# Mutating a minibinder against an AsnC/Lrp ligand binding domain

The target, a bacterial transcription regulator AsnC/Lrp ligand binding domain-containing protein, is modelled with this sequence: MVQAYVLIRILPGKLSEALTQIQRTPGVKMAHAVTGPTDIIAYVETESMDTLGRMIVSRFQETPGVTRTTTCVVTPVSSA

The starting design is a 75-residue minibinder: SKYERLLKKALKIVPEVAEKVLKKLDGKVSPKKFKRFVGNLIDDAIYFAKYGSESQVPIFRQMLEGDGKAFVEAN

The two are predicted to dock like this:
Amino acid sequence: MVQAYVLIRILPGKLSEALTQIQRTPGVKMAHAVTGPTDIIAYVETESMDTLGRMIVSRFQETPGVTRTTTCVVTPVSSA
Amino acid sequence: SKYERLLKKALKIVPEVAEKVLKKLDGKVSPKKFKRFVGNLIDDAIYFAKYGSESQVPIFRQMLEGDGKAFVEAN
Repeated sequence: MVQAYVLIRILPGKLSEALTQIQRTPGVKMAHAVTGPTDIIAYVETESMDTLGRMIVSRFQETPGVTRTTTCVVTPVSSA
Repeated sequence: SKYERLLKKALKIVPEVAEKVLKKLDGKVSPKKFKRFVGNLIDDAIYFAKYGSESQVPIFRQMLEGDGKAFVEAN
């Protein structure tokens, strides 16, 4: 299973519509409008990197109002 | 610097993915859609170079390769 956080920038005036569509996308576990340099942060879970790519390229990037996406894949961290 | 080293590695992967996409589509792709797709790959690479690490390069490559496959499937 692949886990990722996707940082999403949205055109002014399109935030509500885009957020709704992103929240409805299969594999999206949480999505929130946030303060800061990006407009939406989504947490997603997919079966594979290929499935993640389809979500990003064919769903998120094709959502009206979405201008840019940045994907941050969850990786293991050694604990002290 | 670590940023410059990671940026070199990350930005090398972008044209590798982009060239593979063009080859698989036999160059038949909307220039506008392709430019936007590559732009998002570059944004991922810059973000990775700023905040990522050398040990994460293989996972980052797998992510971009997945994006390339998805773009081919959609076009």

The site has a helical side, running from target M49 to E62, and a strand side, made of target L7 and T67 through V73, with T75 in the loop beyond. The binder's helix 2 lies mainly along the strand side, hydrogen bonding to its backbone. Helix 3 covers hydrophobic target residues such as M49, V57 and V73 and meets the charges of target D50 and R54.

Every structure and outcome here is a computed prediction, and none is a laboratory measurement. Mutations are always in the binder, and each design is built on and compared with the template, meaning the best design so far.

1. A74Q lengthens a helix 3 alanine that only grazes target S58. The modelled interface holds level, and the starting design remains the template. The glutamine rests against target E62 and hydrogen bonds to it, but a bond at the rim may be worth little more than the bonds to water it replaces.

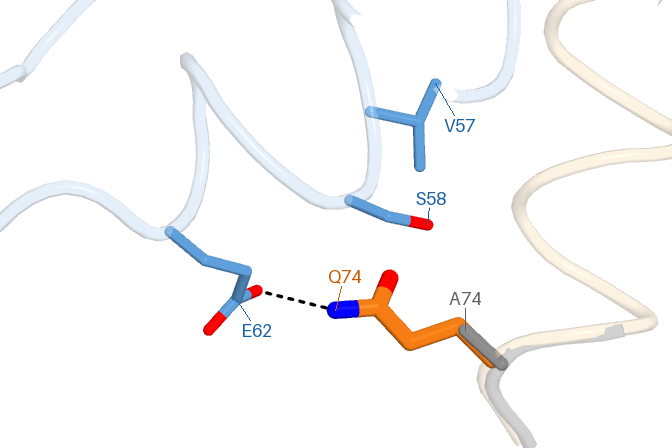
A74Q beside target V57, S58 and E62, with the old side chain in gray, the new one in orange and target residues in blue. In every panel, a dashed line is a polar contact in that particular model; only those that persist from model to model count as bonds in the text.

2. D43Y/A70Y puts tyrosines in place of a helix 2 aspartate paired with target R68 and a helix 3 alanine lying against target G53, R54 and V57. The result is a large predicted loss. The binder can no longer be placed reliably, which could reflect the missing salt bridge, crowding at position 70, or both.

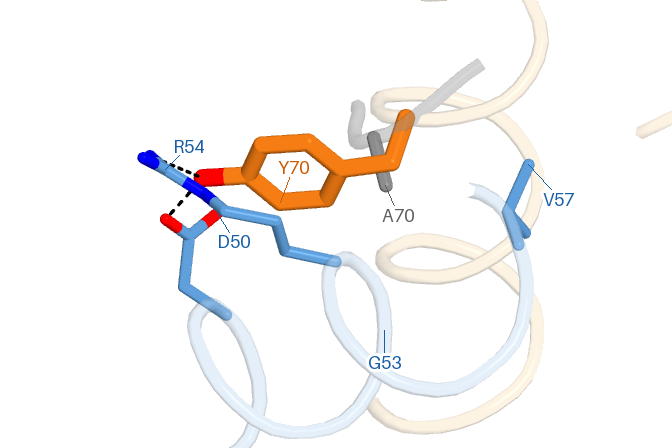
A70Y with target D50, G53, R54 and V57.

3. K33Q/Q56A changes a helix 2 lysine that brushes target E62 and a helix 3 glutamine that hydrogen bonds to target T75. The pair is expected to reduce affinity sharply. No dependable binding arrangement emerges. Alanine cannot supply the glutamine's hydrogen bond, though removing the lysine's charge may also matter.

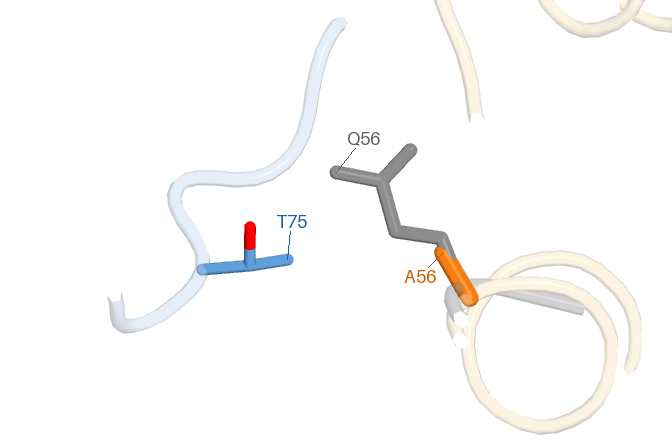
Q56A near target T75, with the variant laid onto the template's pose.

4. D44S/Q62W shortens the helix 2 aspartate bonded to the backbone of target T71 and enlarges the helix 3 glutamine resting on target M49. The modelled interface deteriorates. W62 still meets that methionine, but S44 only skims target T69 and T70, and binder Q56 loses its bond to target T75. The missing hydrogen bonds are a plausible cause.

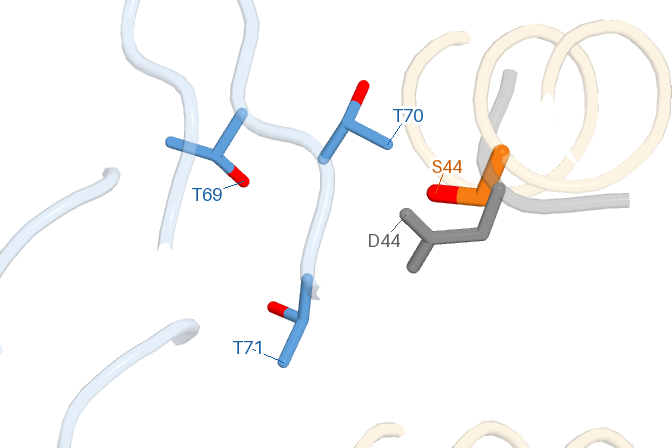
D44S beside target T69, T70 and T71.

5. R36K/E73T alters a helix 2 arginine that bonds to the backbone of target Q61 and V66, plus a helix 3 glutamate that forms a salt bridge with target R54. The predicted loss is large. K36 keeps the backbone bonds, T73 has no stable contact, and binder I59 picks up target M49. The salt bridge is the visible casualty, but these contacts do not establish why the drop is so steep.

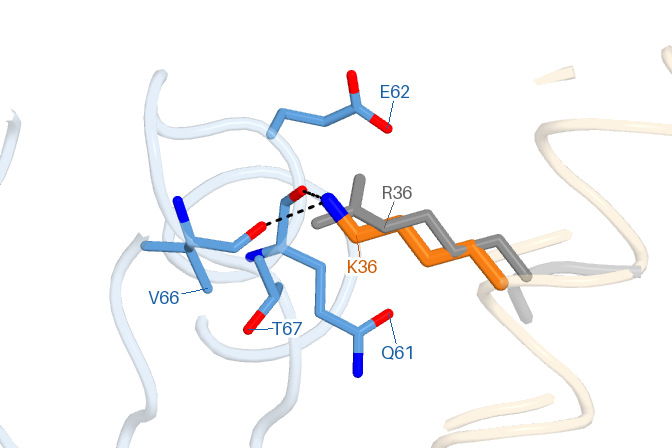
R36K with target Q61, E62, V66 and T67.

6. Y47F/G66A removes the hydroxyl from a helix 2 ring lying on target L7, T70 and C72, and adds a methyl to a helix 3 glycine that hardly reaches target M49, D50 and G53. The modelled interface improves, and this becomes the template. F47 keeps the same partners, while A66 settles against target M49. Phenylalanine may suit the largely nonpolar patch, and alanine may fill a gap or steady its helix, but their effects cannot be separated.

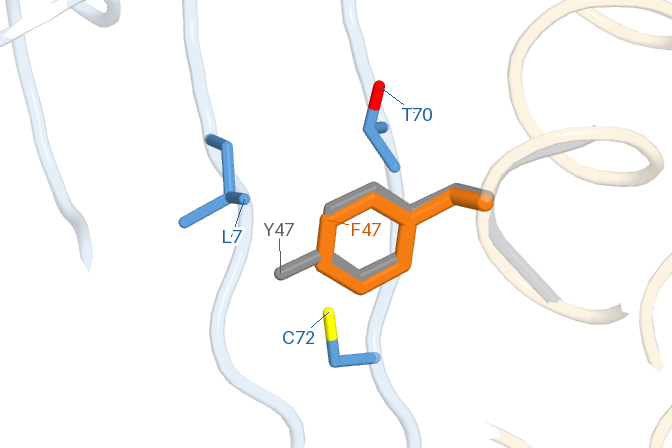
Y47F against target L7, T70 and C72.

7. G39R/I59T replaces a helix 2 glycine in faint contact with target R68 and a helix 3 isoleucine touching target M49, V73 and T75. The pair is expected to enhance affinity, and both mutations join the template. R39 lies against target R68 despite their shared positive charge, and T59 keeps target V73 and T75 while leaving M49. Arginines can stack, and nearby binder D43 may offset the repulsion, although either mutation could be responsible.

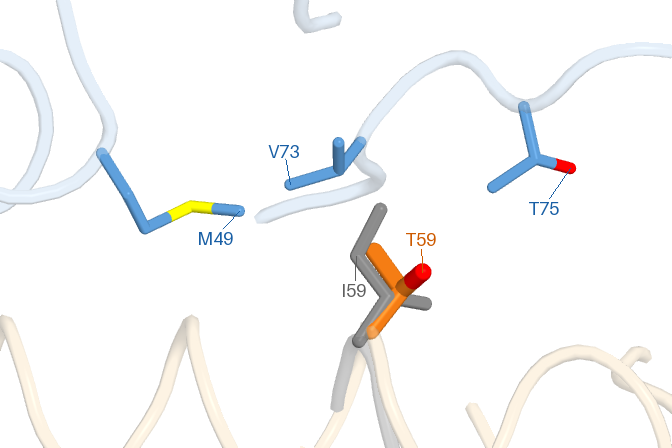
I59T with target M49, V73 and T75.

8. Q62A/A74G trims two helix 3 residues, the glutamine on target M49 and the alanine just within reach of target S58. The modelled interface deteriorates badly, and the binder's position becomes uncertain. Less cover for the methionine and a helix loosened by glycine are both reasonable suspects.

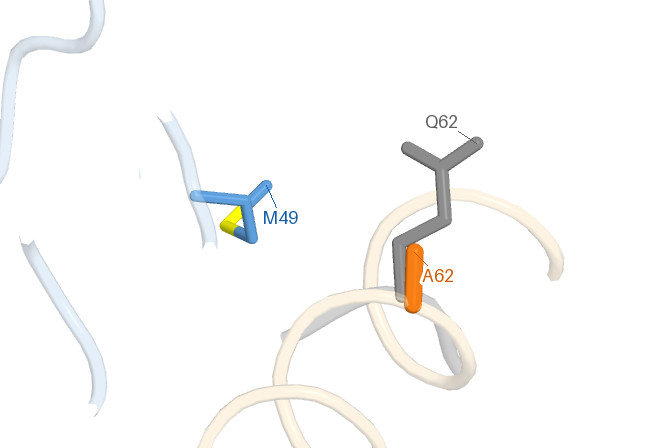
Q62A near target M49, with the variant laid onto the template's pose.

9. A74Q returns on the current template, where the alanine still only grazes target S58. Predicted affinity is essentially unchanged, so the alanine stays. This time the glutamine hydrogen bonds to target S58 and leans on both S58 and E62. The switch of bonding partner suggests a flexible rim residue with no strongly preferred position.

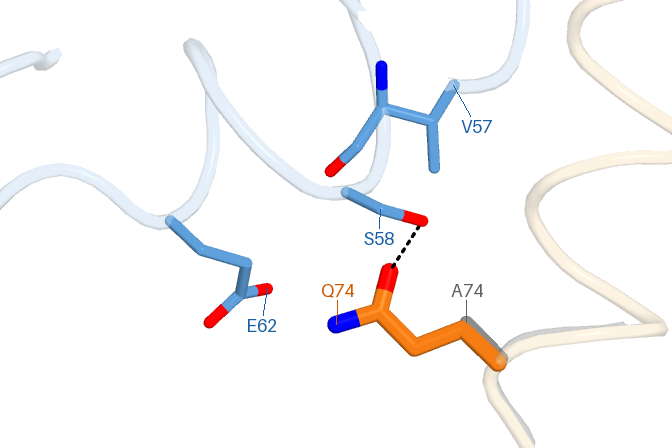
A74Q alongside target V57, S58 and E62.

10. F47I exchanges the ring covering target L7, T70 and C72 for a branched aliphatic side chain. This single mutation brings a large predicted loss. Isoleucine holds on to target T70 alone. Being hydrophobic is apparently not enough here, and the position seems to need the reach and flat face that phenylalanine and tyrosine share.

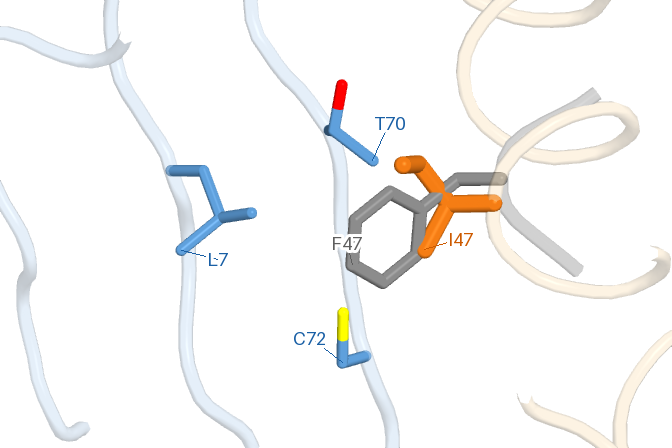
F47I against target L7, T70 and C72.

11. R36Y/Q62Y substitutes tyrosine for both the arginine bonded to the backbone of target Q61 and V66 and the glutamine on target M49. Affinity is expected to fall steeply. The prediction finds no convincing placement, so there are no new contacts to read. A rigid ring may be a poor replacement for a long, flexible hydrogen bond donor at position 36, though Y62 could contribute too.

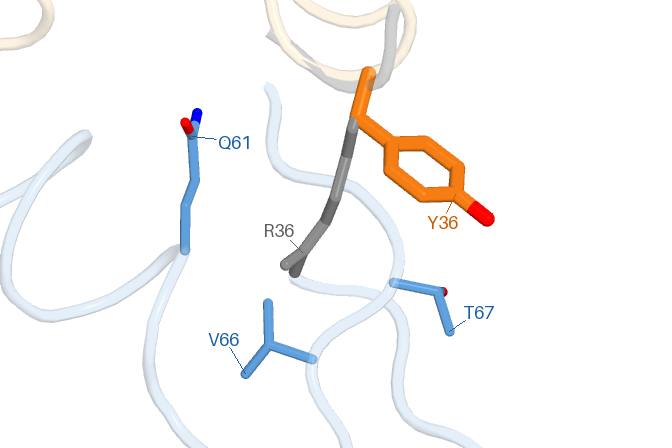
R36Y near target Q61, V66 and T67, with the variant laid onto the template's pose.

12. D67F swaps a helix 3 aspartate lying against target V57 for phenylalanine. The result is a predicted gain, and the template now carries F67. The ring reaches target G53, I56, V57 and T71, spanning the helical and strand sides of the site. It probably helps both by filling space and by removing a charge from nonpolar surroundings, where shedding water is costly.

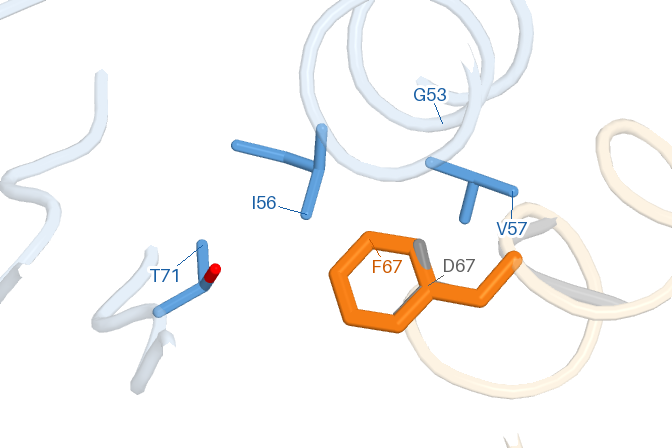
D67F among target G53, I56, V57 and T71.

13. F37P/A70Y changes a helix 2 phenylalanine that skims target V57 and the alanine facing target G53, R54 and V57. The modelled interface deteriorates severely. P37 touches target Q61, Y70 loses target V57, and contacts along helix 2 rearrange, with binder R39 leaving target R68. Proline may distort that helix, and tyrosine may be too bulky for position 70, as design 2 also suggests without isolating it.

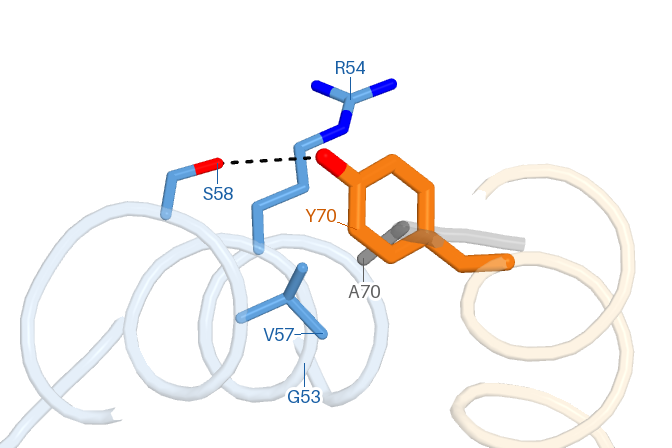
A70Y with target G53, R54, V57 and S58.

14. T59Y places a large ring where threonine meets target V73 and T75. There is no clear predicted gain or loss, and the template keeps threonine. The tyrosine retains target T75 and trades V73 for P76, farther along the target's loop. The exchange looks roughly even, suggesting room for different shapes here.

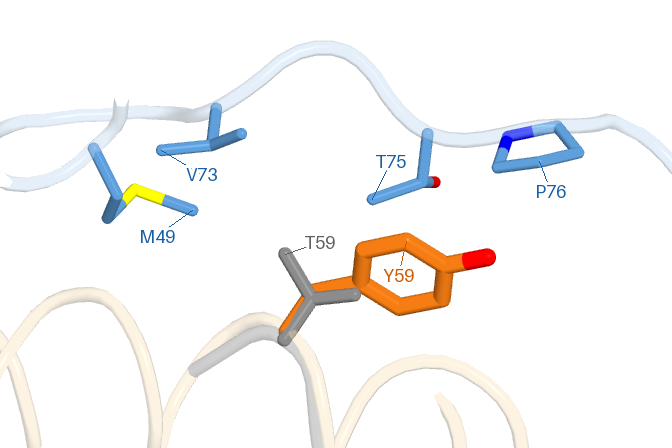
T59Y with target M49, V73, T75 and P76.

15. Q56M/F67L replaces the glutamine that touches and hydrogen bonds to target T75, along with the ring contacting target G53, I56, V57 and T71. The pair is expected to reduce affinity. M56 scarcely reaches target T75, and L67 keeps only target I56 and V57. Both the lost bond and the shrunken hydrophobic footprint could contribute.

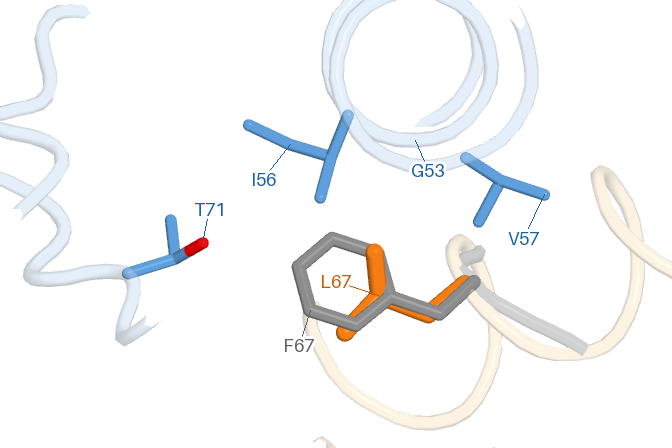
F67L among target G53, I56, V57 and T71.

16. A70V/E73Y enlarges the alanine against target G53, R54 and V57 and replaces the glutamate paired with target R54. The modelled interface deteriorates. V70 keeps the same neighbors, while Y73 finds no lasting partner. Elsewhere, binder F67 gains target L52 and binder Q62 leaves target M49. Valine's extra bulk may nudge helix 3, though the change at position 73 cannot be ruled out.

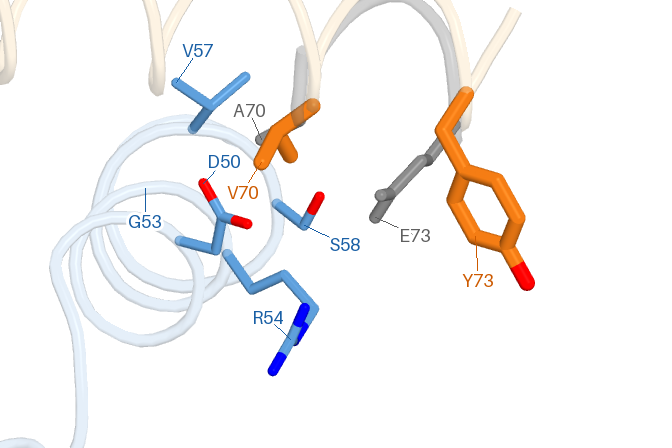
A70V/E73Y with target D50, G53, R54, V57 and S58.

17. K32E reverses the charge of a helix 2 residue that has no regular contact with the target. Expected affinity stays about where it was, and the mutation is not kept. The glutamate also finds no partner, so this position is probably too far from the target for its charge to matter much.

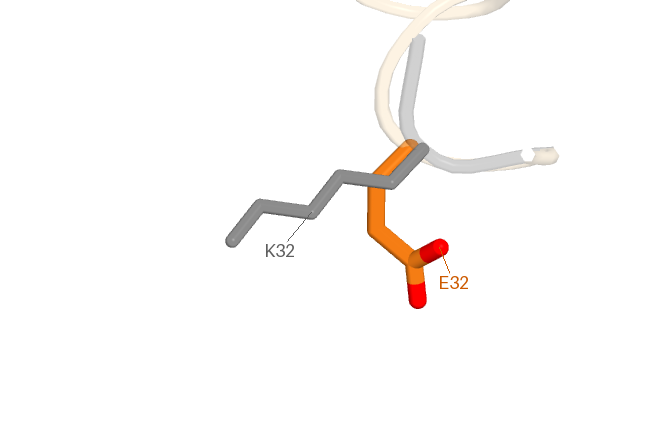
K32E, with no target residue close enough to be drawn.

18. E73S removes the glutamate that forms the salt bridge with target R54. The modelled interface fares about the same, and the template is unchanged. Serine makes no persistent contact, so the bridge appears dispensable, as exposed charge pairs often are. Its removal alone is therefore an unlikely explanation for designs 5 and 16, where the accompanying mutation or the particular replacement at 73 may matter more.

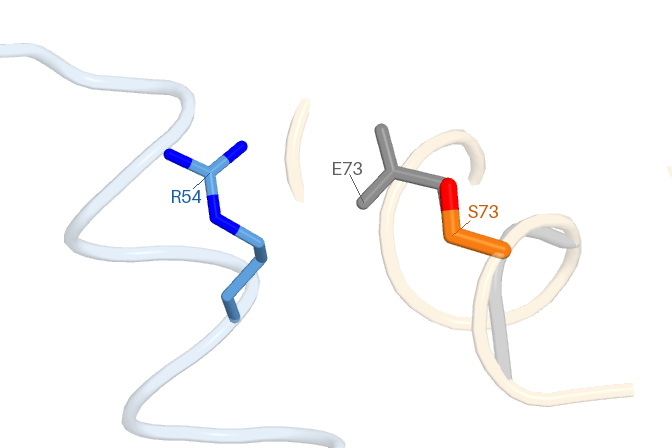
E73S beside target R54.

19. S53D/Q62K changes a binder loop serine with no settled target contact and the glutamine resting on target M49. The predicted effect is neutral, and neither mutation is carried forward. D53 stays unengaged, K62 still lies on the methionine, and binder R36 gains a bond to the backbone of target Q61. Lysine's long carbon chain can probably stand in for that of glutamine.

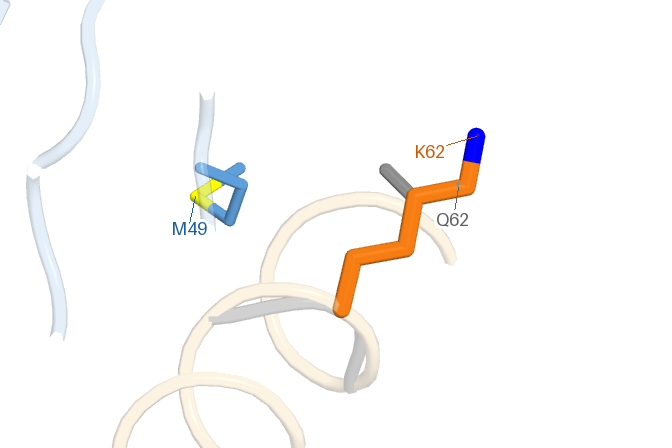
Q62K beside target M49.

The best design overall is design 12, which carries G39R/Y47F/I59T/G66A/D67F: SKYERLLKKALKIVPEVAEKVLKKLDGKVSPKKFKRFVRNLIDDAIFFAKYGSESQVPTFRQMLEAFGKAFVEAN

It represents a large predicted gain over the start, and its interface is modelled with confidence. In this complex, binder R36 forms a salt bridge with target E62, and binder R39 hydrogen bonds to the backbone of target T67 while lying against target R68.

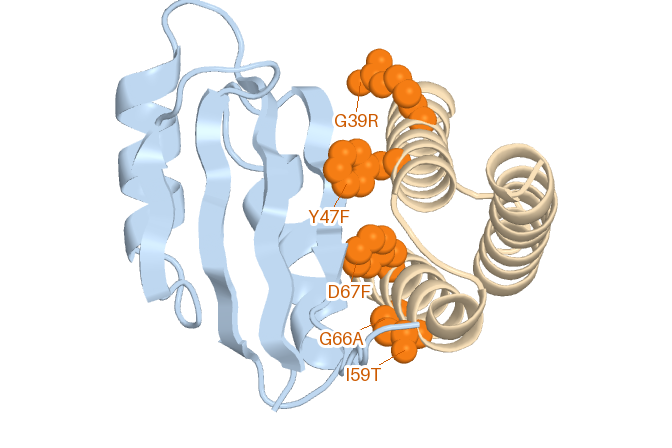
The whole final complex, with the target in pale blue, the binder in pale orange and side chains that differ from the start as orange spheres.

For this target, the predictions favor aromatic side chains at binder positions 47 and 67, the lessons best supported by single mutations. A ring at 47 covers target L7, T70 and C72 as isoleucine does not, and phenylalanine at 67 suits the patch around target I56 and V57 better than aspartate. Nearby, binder M63, A66 and F71 add nonpolar contacts. Position 62 seems to suit a long, flexible side chain over target M49, such as glutamine or lysine. Position 70 appears best kept small, although larger residues are only tested alongside other mutations.

The favored designs also keep a polar seam, with binder R36 near target Q61 and E62, N40 and D44 bonding to the target's strand backbone, D43 paired with target R68, and Q56 bonded to target T75. Binder R39 and T59 are favored as a pair. The predictions argue against disturbing that seam, shrinking the aromatic anchors or putting proline or glycine into the contacting helices, though much of this evidence comes from paired mutations. They give little reason to chase extra polar contacts at the rim, where adding a hydrogen bond at binder position 74 or dropping the salt bridge at 73 can leave expected affinity about the same.